The surface of ORF107, a protein from a betabaculovirus, poses a mixed chemical problem. The site is crowded with tyrosines beside a tryptophan, and glutamines and acidic groups are set among them. The aromatic rings favor close, largely nonpolar contact, yet the tyrosine hydroxyls and glutamine amides need hydrogen-bonding partners. A binder must therefore cover the rings without burying polar groups unsatisfied. Structures and binding outcomes alike are computed here, from models of the complex, and not measured.

Target, ORF107: MIYNIFLLLLVFTTTVKSHGFMLYPLARQYRCYAPQDFYWPDDGSNIQNPACKLAFQHVYRNSGSAAAQYMFVQYAEYAALAGSNYNDMQHIQQDVVPNFLCSAAADNTSTPYGDKSGISLPSDHWQTTIINDRGHTQLYYCPTVPHDPSFFQVFVTKKDFDVGTTIVTWNDLELVHEQSAVIVPNSRTVPNSEECGAFVYSIDATLPMRSKPFVVFVRWQREDPVGEGFYDCSDVVYRTKNEL

Starting minibinder, 73 residues: MDDYELRLVDIQGDDDDPFFLIRFRRNGEEGTMVVPARDLFDRLLRRGFTPEEIEEFLRENVDEEFLRRYLRR

Computed backbone of the complex, before any changes:
Amino acid sequence: MIYNIFLLLLVFTTTVKSHGFMLYPLARQYRCYAPQDFYWPDDGSNIQNPACKLAFQHVYRNSGSAAAQYMFVQYAEYAALAGSNYNDMQHIQQDVVPNFLCSAAADNTSTPYGDKSGISLPSDHWQTTIINDRGHTQLYYCPTVPHDPSFFQVFVTKKDFDVGTTIVTWNDLELVHEQSAVIVPNSRTVPNSEECGAFVYSIDATLPMRSKPFVVFVRWQREDPVGEGFYDCSDVVYRTKNEL
Amino acid sequence: MDDYELRLVDIQGDDDDPFFLIRFRRNGEEGTMVVPARDLFDRLLRRGFTPEEIEEFLRENVDEEFLRRYLRR
Repeated sequence: MIYNIFLLLLVFTTTVKSHGFMLYPLARQYRCYAPQDFYWPDDGSNIQNPACKLAFQHVYRNSGSAAAQYMFVQYAEYAALAGSNYNDMQHIQQDVVPNFLCSAAADNTSTPYGDKSGISLPSDHWQTTIINDRGHTQLYYCPTVPHDPSFFQVFVTKKDFDVGTTIVTWNDLELVHEQSAVIVPNSRTVPNSEECGAFVYSIDATLPMRSKPFVVFVRWQREDPVGEGFYDCSDVVYRTKNEL
Repeated sequence: MDDYELRLVDIQGDDDDPFFLIRFRRNGEEGTMVVPARDLFDRLLRRGFTPEEIEEFLRENVDEEFLRRYLRR
């Protein structure tokens, strides 16, 4: 009887929240946060990027200016709790992040994560990262608090997906890479290094060819009974030699 | 925005990722800002204050001049 109480207390003492976002390719929500143009006027009318403006105004109409600002300001908490079954992808897809994948399923202010649904909206105006590599691509994830053991899954949208007209669903994605978390020191050779602290997670992926803008969808998954996972969309496009 | 007013309304979010909820007024129009407070909380937590003590201190001591400086950084 007393022995079981001690086991429960030990479980409580190990719970720590984490935070993070895709550093390269830069997370979609971070690109909306970075200009700092969403504070005034309250209705988001000064937001310069049309996709970020639509995202803000979507949440603004439903929940007001504070909720819409929170969607951008909380750029490192695009998260959902999987519990102990974090290795069961059917569970992830049906129960944990069933919809609004770019928002980690945060679709209303009743959730602990607020309404982030604006980031999942289709648009032709999401700002892209231009990638030059064909095949092997070095990605980086910025943790505010690193957590191990953990792992990454890298998905990309399928060849025919159109980010301008369609919300990302699991059926639109293909898994292209999976690895355990690998922490390395941040350095000036890391793209967007100024946006992150002393350490980054390094992700060595192979991305397929695409002829139009596509989405890199990254899951960072803690391996514990709480099973906190982070879900980021990054918008990317390959540089074409003929356009230069 | 030389002619605007600022007031802290609330502190929201988790202890490890808190946010200021700020009411502001400019030219008769009112607005709200949600601004990260994590670096300030981390600094005070490292000095040994509890989250309750930090919230009480900020409610009593964060005024318009503090907010103007904080938002400028």

The starting binder meets the target mainly through strands 2 and 3 and helix 1. Phe19 lies against the target's Tyr70, Val73 and Gln74, Phe24 and Glu29 against its Trp40, and Met33 and Val35 against its Tyr39. The backbones of Thr32 and Val34 add hydrogen bonds. This design is the first reference.

## Glu30Gln with Arg47Val

Glu30, on strand 3 of the binder, lightly touches the target's Trp40 and Asp42. Arg47, on helix 1, has no steady target contact. Together the substitutions are predicted to be strongly advantageous, and the mutant becomes the reference. Gln30 still grazes Trp40, and Val47 makes no steady contact. Elsewhere, the binder's Asp39 gains a hydrogen bond to the target's Tyr33, and Arg43 settles against Tyr39. Removing a negative charge near the target's Asp42 may ease repulsion, but the pair does not show which substitution matters.

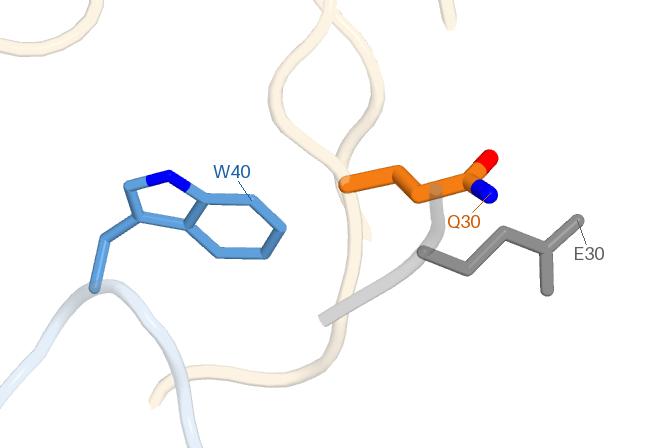
Close-up of Glu30Gln beside the target's Trp40, with the old side chain in gray, the new one in orange and the target's residue in blue. Only one of the repeated predictions is pictured each time, with dashes for its possible hydrogen bonds; the discussion ignores those that don't recur across predictions.

## Pro36Gly with Arg43Tyr

Pro36, at the end of strand 3, rests against the target's Val73, while Arg43, on helix 1, lies along its Tyr39. The double mutant is predicted to be severely damaging, and the reference is unchanged. The model does not place this binder reliably, so no new contacts can be read. Glycine is more flexible than proline and lacks its nonpolar ring, which may contribute, though the effect of Arg43Tyr cannot be separated.

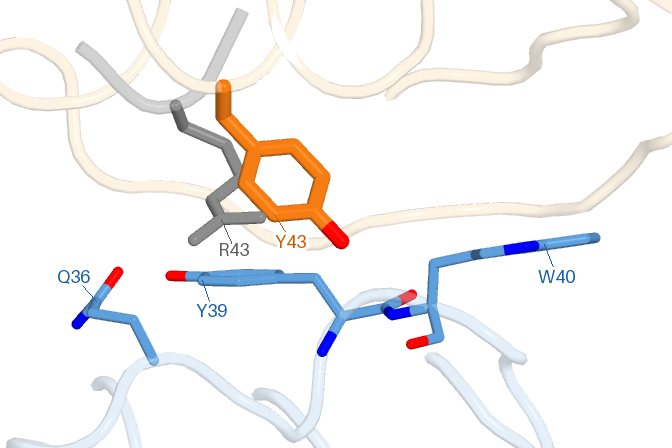
Close-up of Arg43Tyr, with the target's Gln36, Tyr39 and Trp40.

## Asp16Asn with Thr32His

Asp16, in a loop of the binder, slightly touches the target's Lys17 and His19. Thr32, on strand 3, uses its backbone to hydrogen-bond with Gln69. This mutant is predicted to be tolerated, with no clear change, and is not carried forward. Asn16 keeps its light contacts and adds another with the target's Val145. His32 retains the backbone hydrogen bond, which probably helps explain the tolerance, since that bond does not come from the side chain.

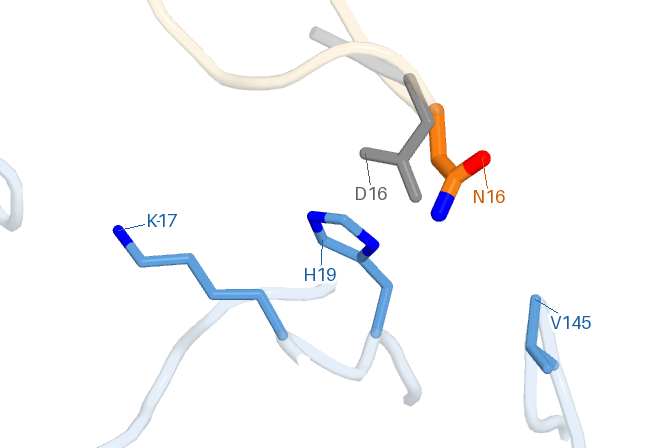
Close-up of Asp16Asn, with the target's Lys17, His19 and Val145.

## Leu21Glu with Arg43Gln

Leu21, on strand 2, makes only slight contact with the target's Ala66, and Arg43 again lies against Tyr39. The prediction is advantageous, and both substitutions enter the reference. Glu21 still only skims Ala66. Gln43 keeps the Tyr39 contact and adds a hydrogen bond to the target's Gln36. Phe24 also regains its contact with Trp40. An uncharged amide seems well suited to a spot between a tyrosine and a glutamine, although Leu21Glu may share in the gain.

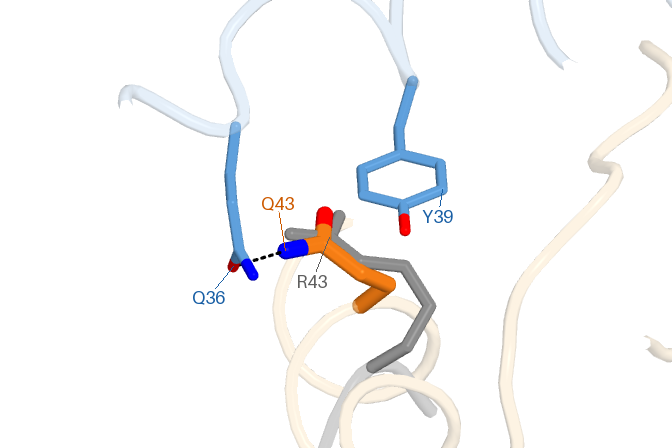
Close-up of Arg43Gln, with the target's Gln36 and Tyr39.

## Phe19Ile with Met33Leu

Phe19, on strand 2, sits against the target's Val73 and Gln74, and Met33, on strand 3, covers Tyr39. This mutant is also predicted to be advantageous, and it replaces the reference. Ile19 now contacts Tyr70 and Val73, while Leu33 stays on Tyr39. The binder's Gln12 gains hydrogen bonds to the target's Tyr70 and Gln74, although Gln43 loses its bond to Gln36. The smaller Ile19 may leave room for Gln12, but Met33Leu could contribute as well.

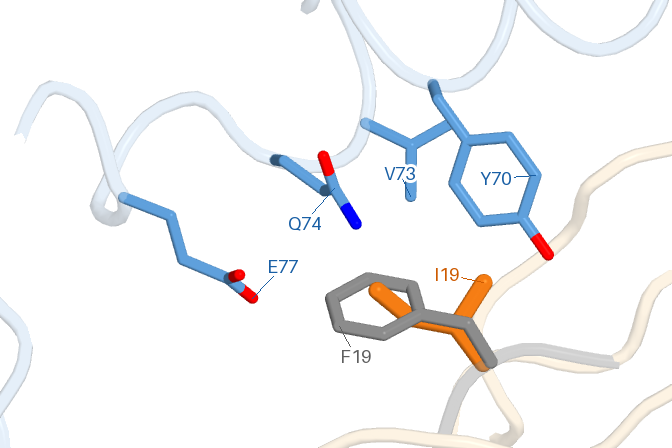
Close-up of Phe19Ile, with the target's Tyr70, Val73, Gln74 and Glu77.

## Ile11Val with Val35Thr

Ile11, on strand 1, has no steady target contact, whereas Val35, on strand 3, lies against the target's Tyr39. The substitutions are predicted to be tolerated, leaving the reference as it was. Val11 remains without steady contact, and Thr35 still meets Tyr39. Valine and threonine are close in size, which probably preserves the fit.

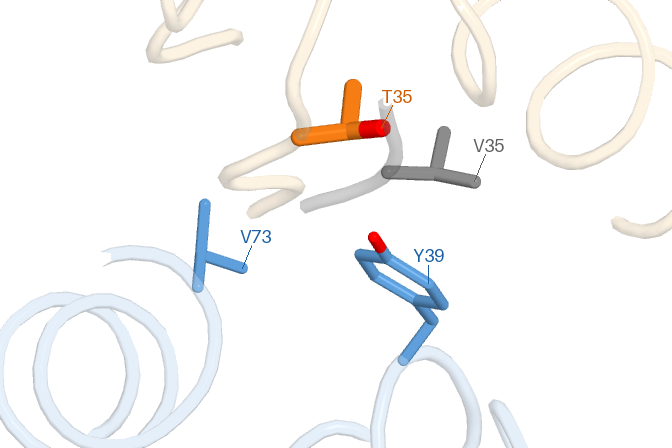
Close-up of Val35Thr, with the target's Tyr39 and Val73.

## Phe24Trp with Asp39Glu

Phe24, on strand 2, covers the target's Trp40. Asp39, on helix 1, hydrogen-bonds with Tyr33, Gln36 and Tyr39 and also lies against Tyr39. The mutant is predicted to be tolerated, and the reference stands. Trp24 keeps the Trp40 contact. Glu39 keeps all three hydrogen bonds, though its packing moves from Tyr39 to Tyr33. The shared carboxylate likely explains why the longer side chain can serve here.

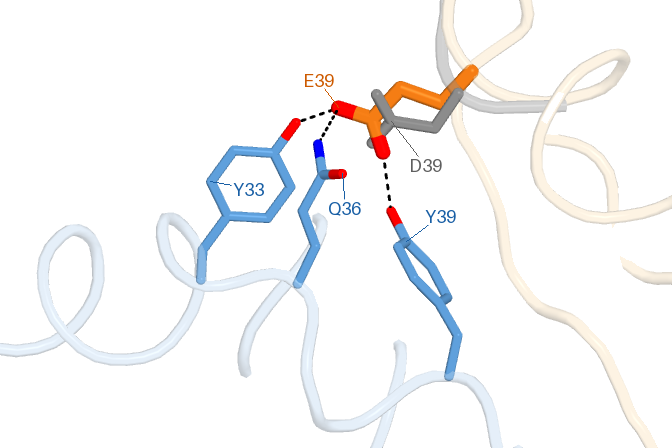
Close-up of Asp39Glu, with the target's Tyr33, Gln36 and Tyr39.

## Gln12Phe with Asp39Glu

Gln12, on strand 1, lies against the target's Tyr70 and hydrogen-bonds with both Tyr70 and Gln74. Asp39 has the contacts just described. This combination is predicted to be damaging and is set aside. Phe12 still covers Tyr70 but loses both hydrogen bonds, as its side chain has no polar group to form them. Glu39 again keeps its three bonds. Because Asp39Glu also occurs in a tolerated pair, suspicion falls on Gln12Phe, without proof from a single substitution.

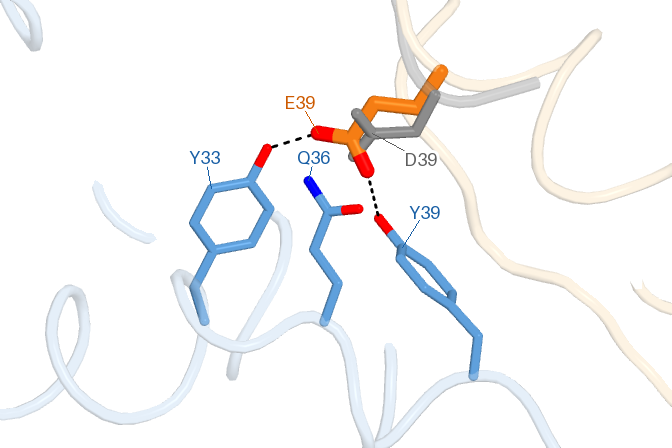
Close-up of Asp39Glu in the mutant that also carries Gln12Phe, with the target's Tyr33, Gln36 and Tyr39.

## Val34Ile with Asp39Gly

Val34, on strand 3, nestles against the target's Ala66, Gln69 and Tyr70, and its backbone hydrogen-bonds with Gln69. Asp39 holds its three polar partners. The double mutant is predicted to be damaging, so the reference remains. Ile34 preserves those contacts and adds Val73, but Gly39 has no steady target contact. The missing carboxylate is a plausible cause, although the larger Ile34 cannot be excluded.

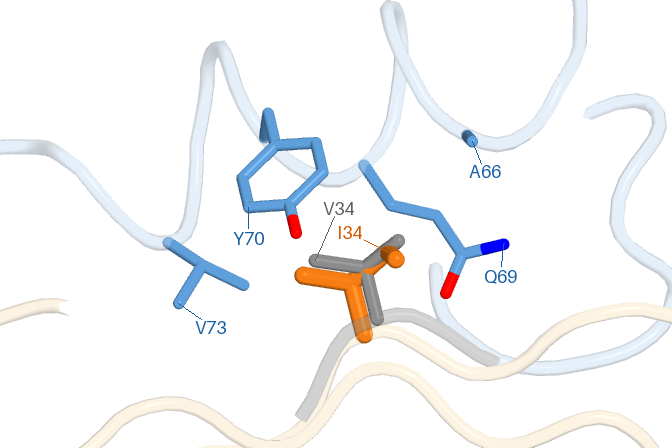
Close-up of Val34Ile, with the target's Ala66, Gln69, Tyr70 and Val73.

## Gln30Arg with Leu33Phe

Gln30 lightly touches the target's Trp40, and Leu33 lies against Tyr39. The predicted effect is damaging, and neither substitution is kept. Arg30 still only brushes Trp40, while Phe33 reaches both Tyr39 and Trp40. Even so, Gln12 loses its hydrogen bond to the target's Gln74, and Glu21 loses its contacts with Tyr70. The bulk of Phe33 may disturb the neighboring fit, but Gln30Arg could also be responsible.

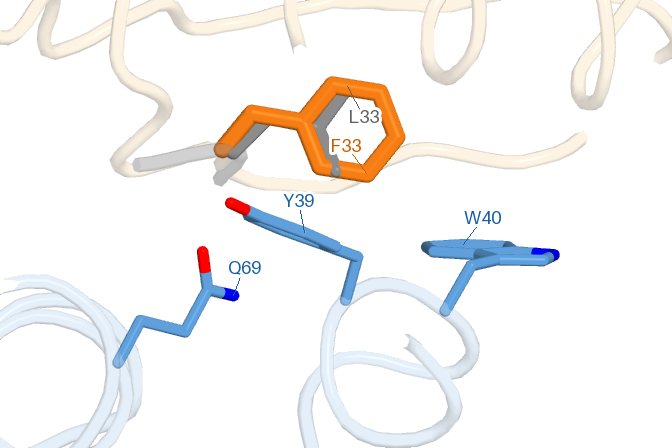
Close-up of Leu33Phe, with the target's Tyr39, Trp40 and Gln69.

## Leu33Ile with Asp39Pro

Leu33 covers the target's Tyr39, and Asp39 makes its hydrogen bonds to Tyr33, Gln36 and Tyr39. This mutant is predicted to be severely damaging; the reference does not change. Ile33 still meets Tyr39, but Pro39 has only faint contact with Tyr33 and Gln36, and the whole binder shifts on the target. Proline's side chain cannot replace the carboxylate's hydrogen bonds, a likely part of the loss, though Leu33Ile is not tested separately.

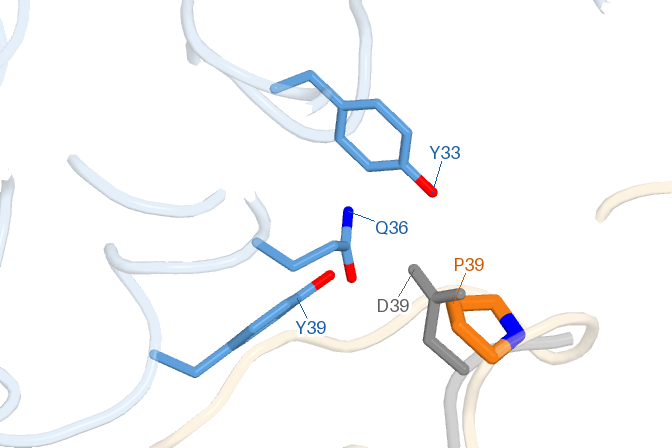
Close-up of Asp39Pro, with the target's Tyr33, Gln36 and Tyr39.

## Gln30Leu with Arg38Lys

Gln30 has its slight contact with the target's Trp40. Arg38, on helix 1, hydrogen-bonds with Tyr33 and Tyr75. The prediction is that the pair is tolerated, with the reference retained. Leu30 still touches Trp40 lightly, and Lys38 keeps the bond to Tyr75 but not the one to Tyr33. Lysine preserves the positive charge and some hydrogen bonding, which may be enough here.

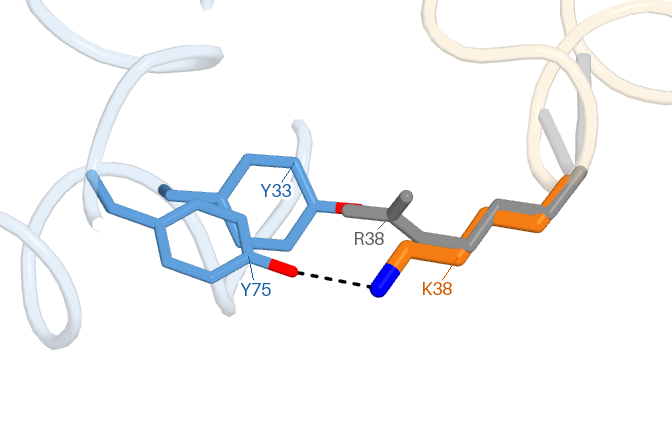
Close-up of Arg38Lys, with the target's Tyr33 and Tyr75.

## Phe24Leu with Asp39Ser

Phe24 rests on the target's Trp40, and Asp39 bonds to Tyr33, Gln36 and Tyr39. Together the substitutions are predicted to be tolerated, but they are not carried forward. Leu24 maintains the nonpolar contact with Trp40. Ser39 keeps only the hydrogen bond to Gln36, and Glu29 no longer meets Trp40. Serine's small polar side chain may partly substitute for aspartate, yet the contacts do not fully explain why these losses cost so little.

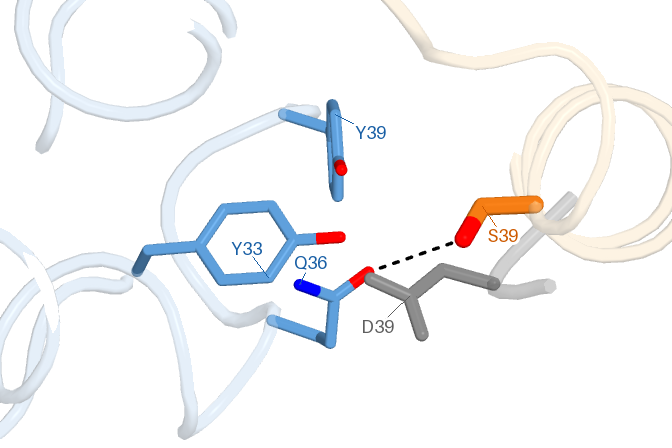
Close-up of Asp39Ser, with the target's Tyr33, Gln36 and Tyr39.

## Glu21Met with Glu29Leu

In the reference, Glu21 hydrogen-bonds with the target's Tyr70 and lies against it, while Glu29, on strand 3, contacts Trp40. Replacing both is predicted to be damaging, and the reference holds. Met21 has only a slight contact with Ala66, whereas Leu29 still covers Trp40. Gln12 also loses its bond to Gln74 and its packing against Tyr70. Methionine cannot readily replace glutamate's hydrogen bond to Tyr70, a likely contributor, but the share of Glu29Leu is unknown.

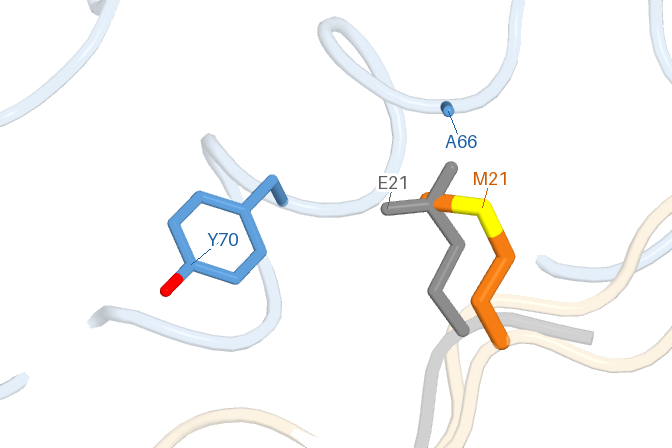
Close-up of Glu21Met, with the target's Ala66 and Tyr70.

## Gln43Tyr with Val47Tyr

Gln43 lies against the target's Tyr39, and Val47 now lies against Trp40, both from helix 1. The double mutant is predicted to be severely damaging and is not adopted. Tyr43 keeps Tyr39 and gains a hydrogen bond to Gln36, while Tyr47 stays on Trp40. However, Asp39 loses its contacts with Tyr39, and Gln12 loses its bond to Tyr70. Two bulky rings may strain the helix's fit, although the direct contacts alone would not foretell so large a loss.

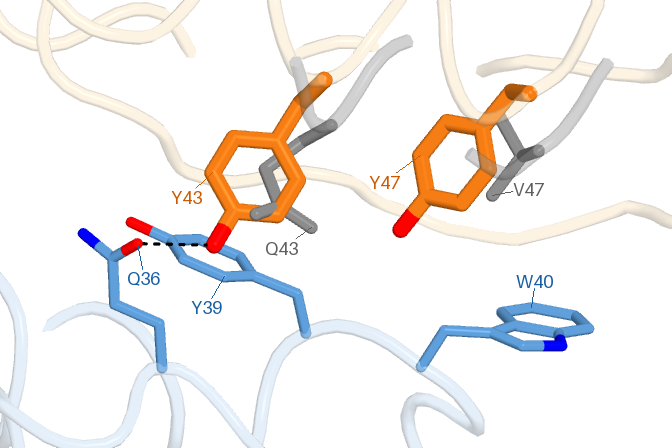
Close-up of Gln43Tyr and Val47Tyr, with the target's Gln36, Tyr39 and Trp40.

## The best design and what the target wants

The overall best is the reference formed by Phe19Ile with Met33Leu, which also carries Glu30Gln, Arg47Val, Leu21Glu and Arg43Gln. It is predicted to bind far better than the starting design.

Final minibinder: MDDYELRLVDIQGDDDDPIFEIRFRRNGEQGTLVVPARDLFDQLLRVGFTPEEIEEFLRENVDEEFLRRYLRR

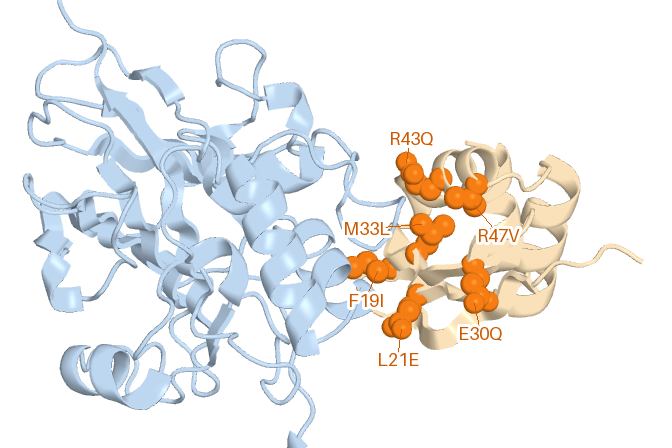
The whole final complex, with the target in pale blue, the binder in pale orange and the side chains that differ from the start as orange spheres.

The predictions favor a binder that combines nonpolar cover with well-placed polar groups. Strand 3 supplies much of the cover: leucine at 33 and valine or threonine at 35 suit the target's Tyr39, while the backbones at 32 and 34 hydrogen-bond with the target. Phenylalanine and isoleucine at 33 appear only in damaging pairs, so they are doubtful choices. At 24, phenylalanine, tryptophan and leucine all cover Trp40 acceptably. Isoleucine at 19 fits beside Tyr70 and Val73.

Polar side chains matter around these surfaces. Glutamine at 12 and glutamate at 21 serve Tyr70, and losing either coincides with a poorer prediction. Position 39 favors a side chain that can hydrogen-bond: aspartate is the choice kept, glutamate can keep its bonds, and serine is tolerated in one pair. Glycine and proline there are best avoided. Arginine or lysine at 38 can reach Tyr75.

On helix 1, glutamine at 43 and valine at 47 are the safer choices. Tyrosine at 43 occurs in two severely damaging pairs, though never alone. At 30, glutamine is preferred and leucine tolerated, while arginine remains doubtful. Overall, the predictions favor modest nonpolar side chains against the rings, hydrogen-bonding groups beside the tyrosines and glutamines, and caution with added bulk.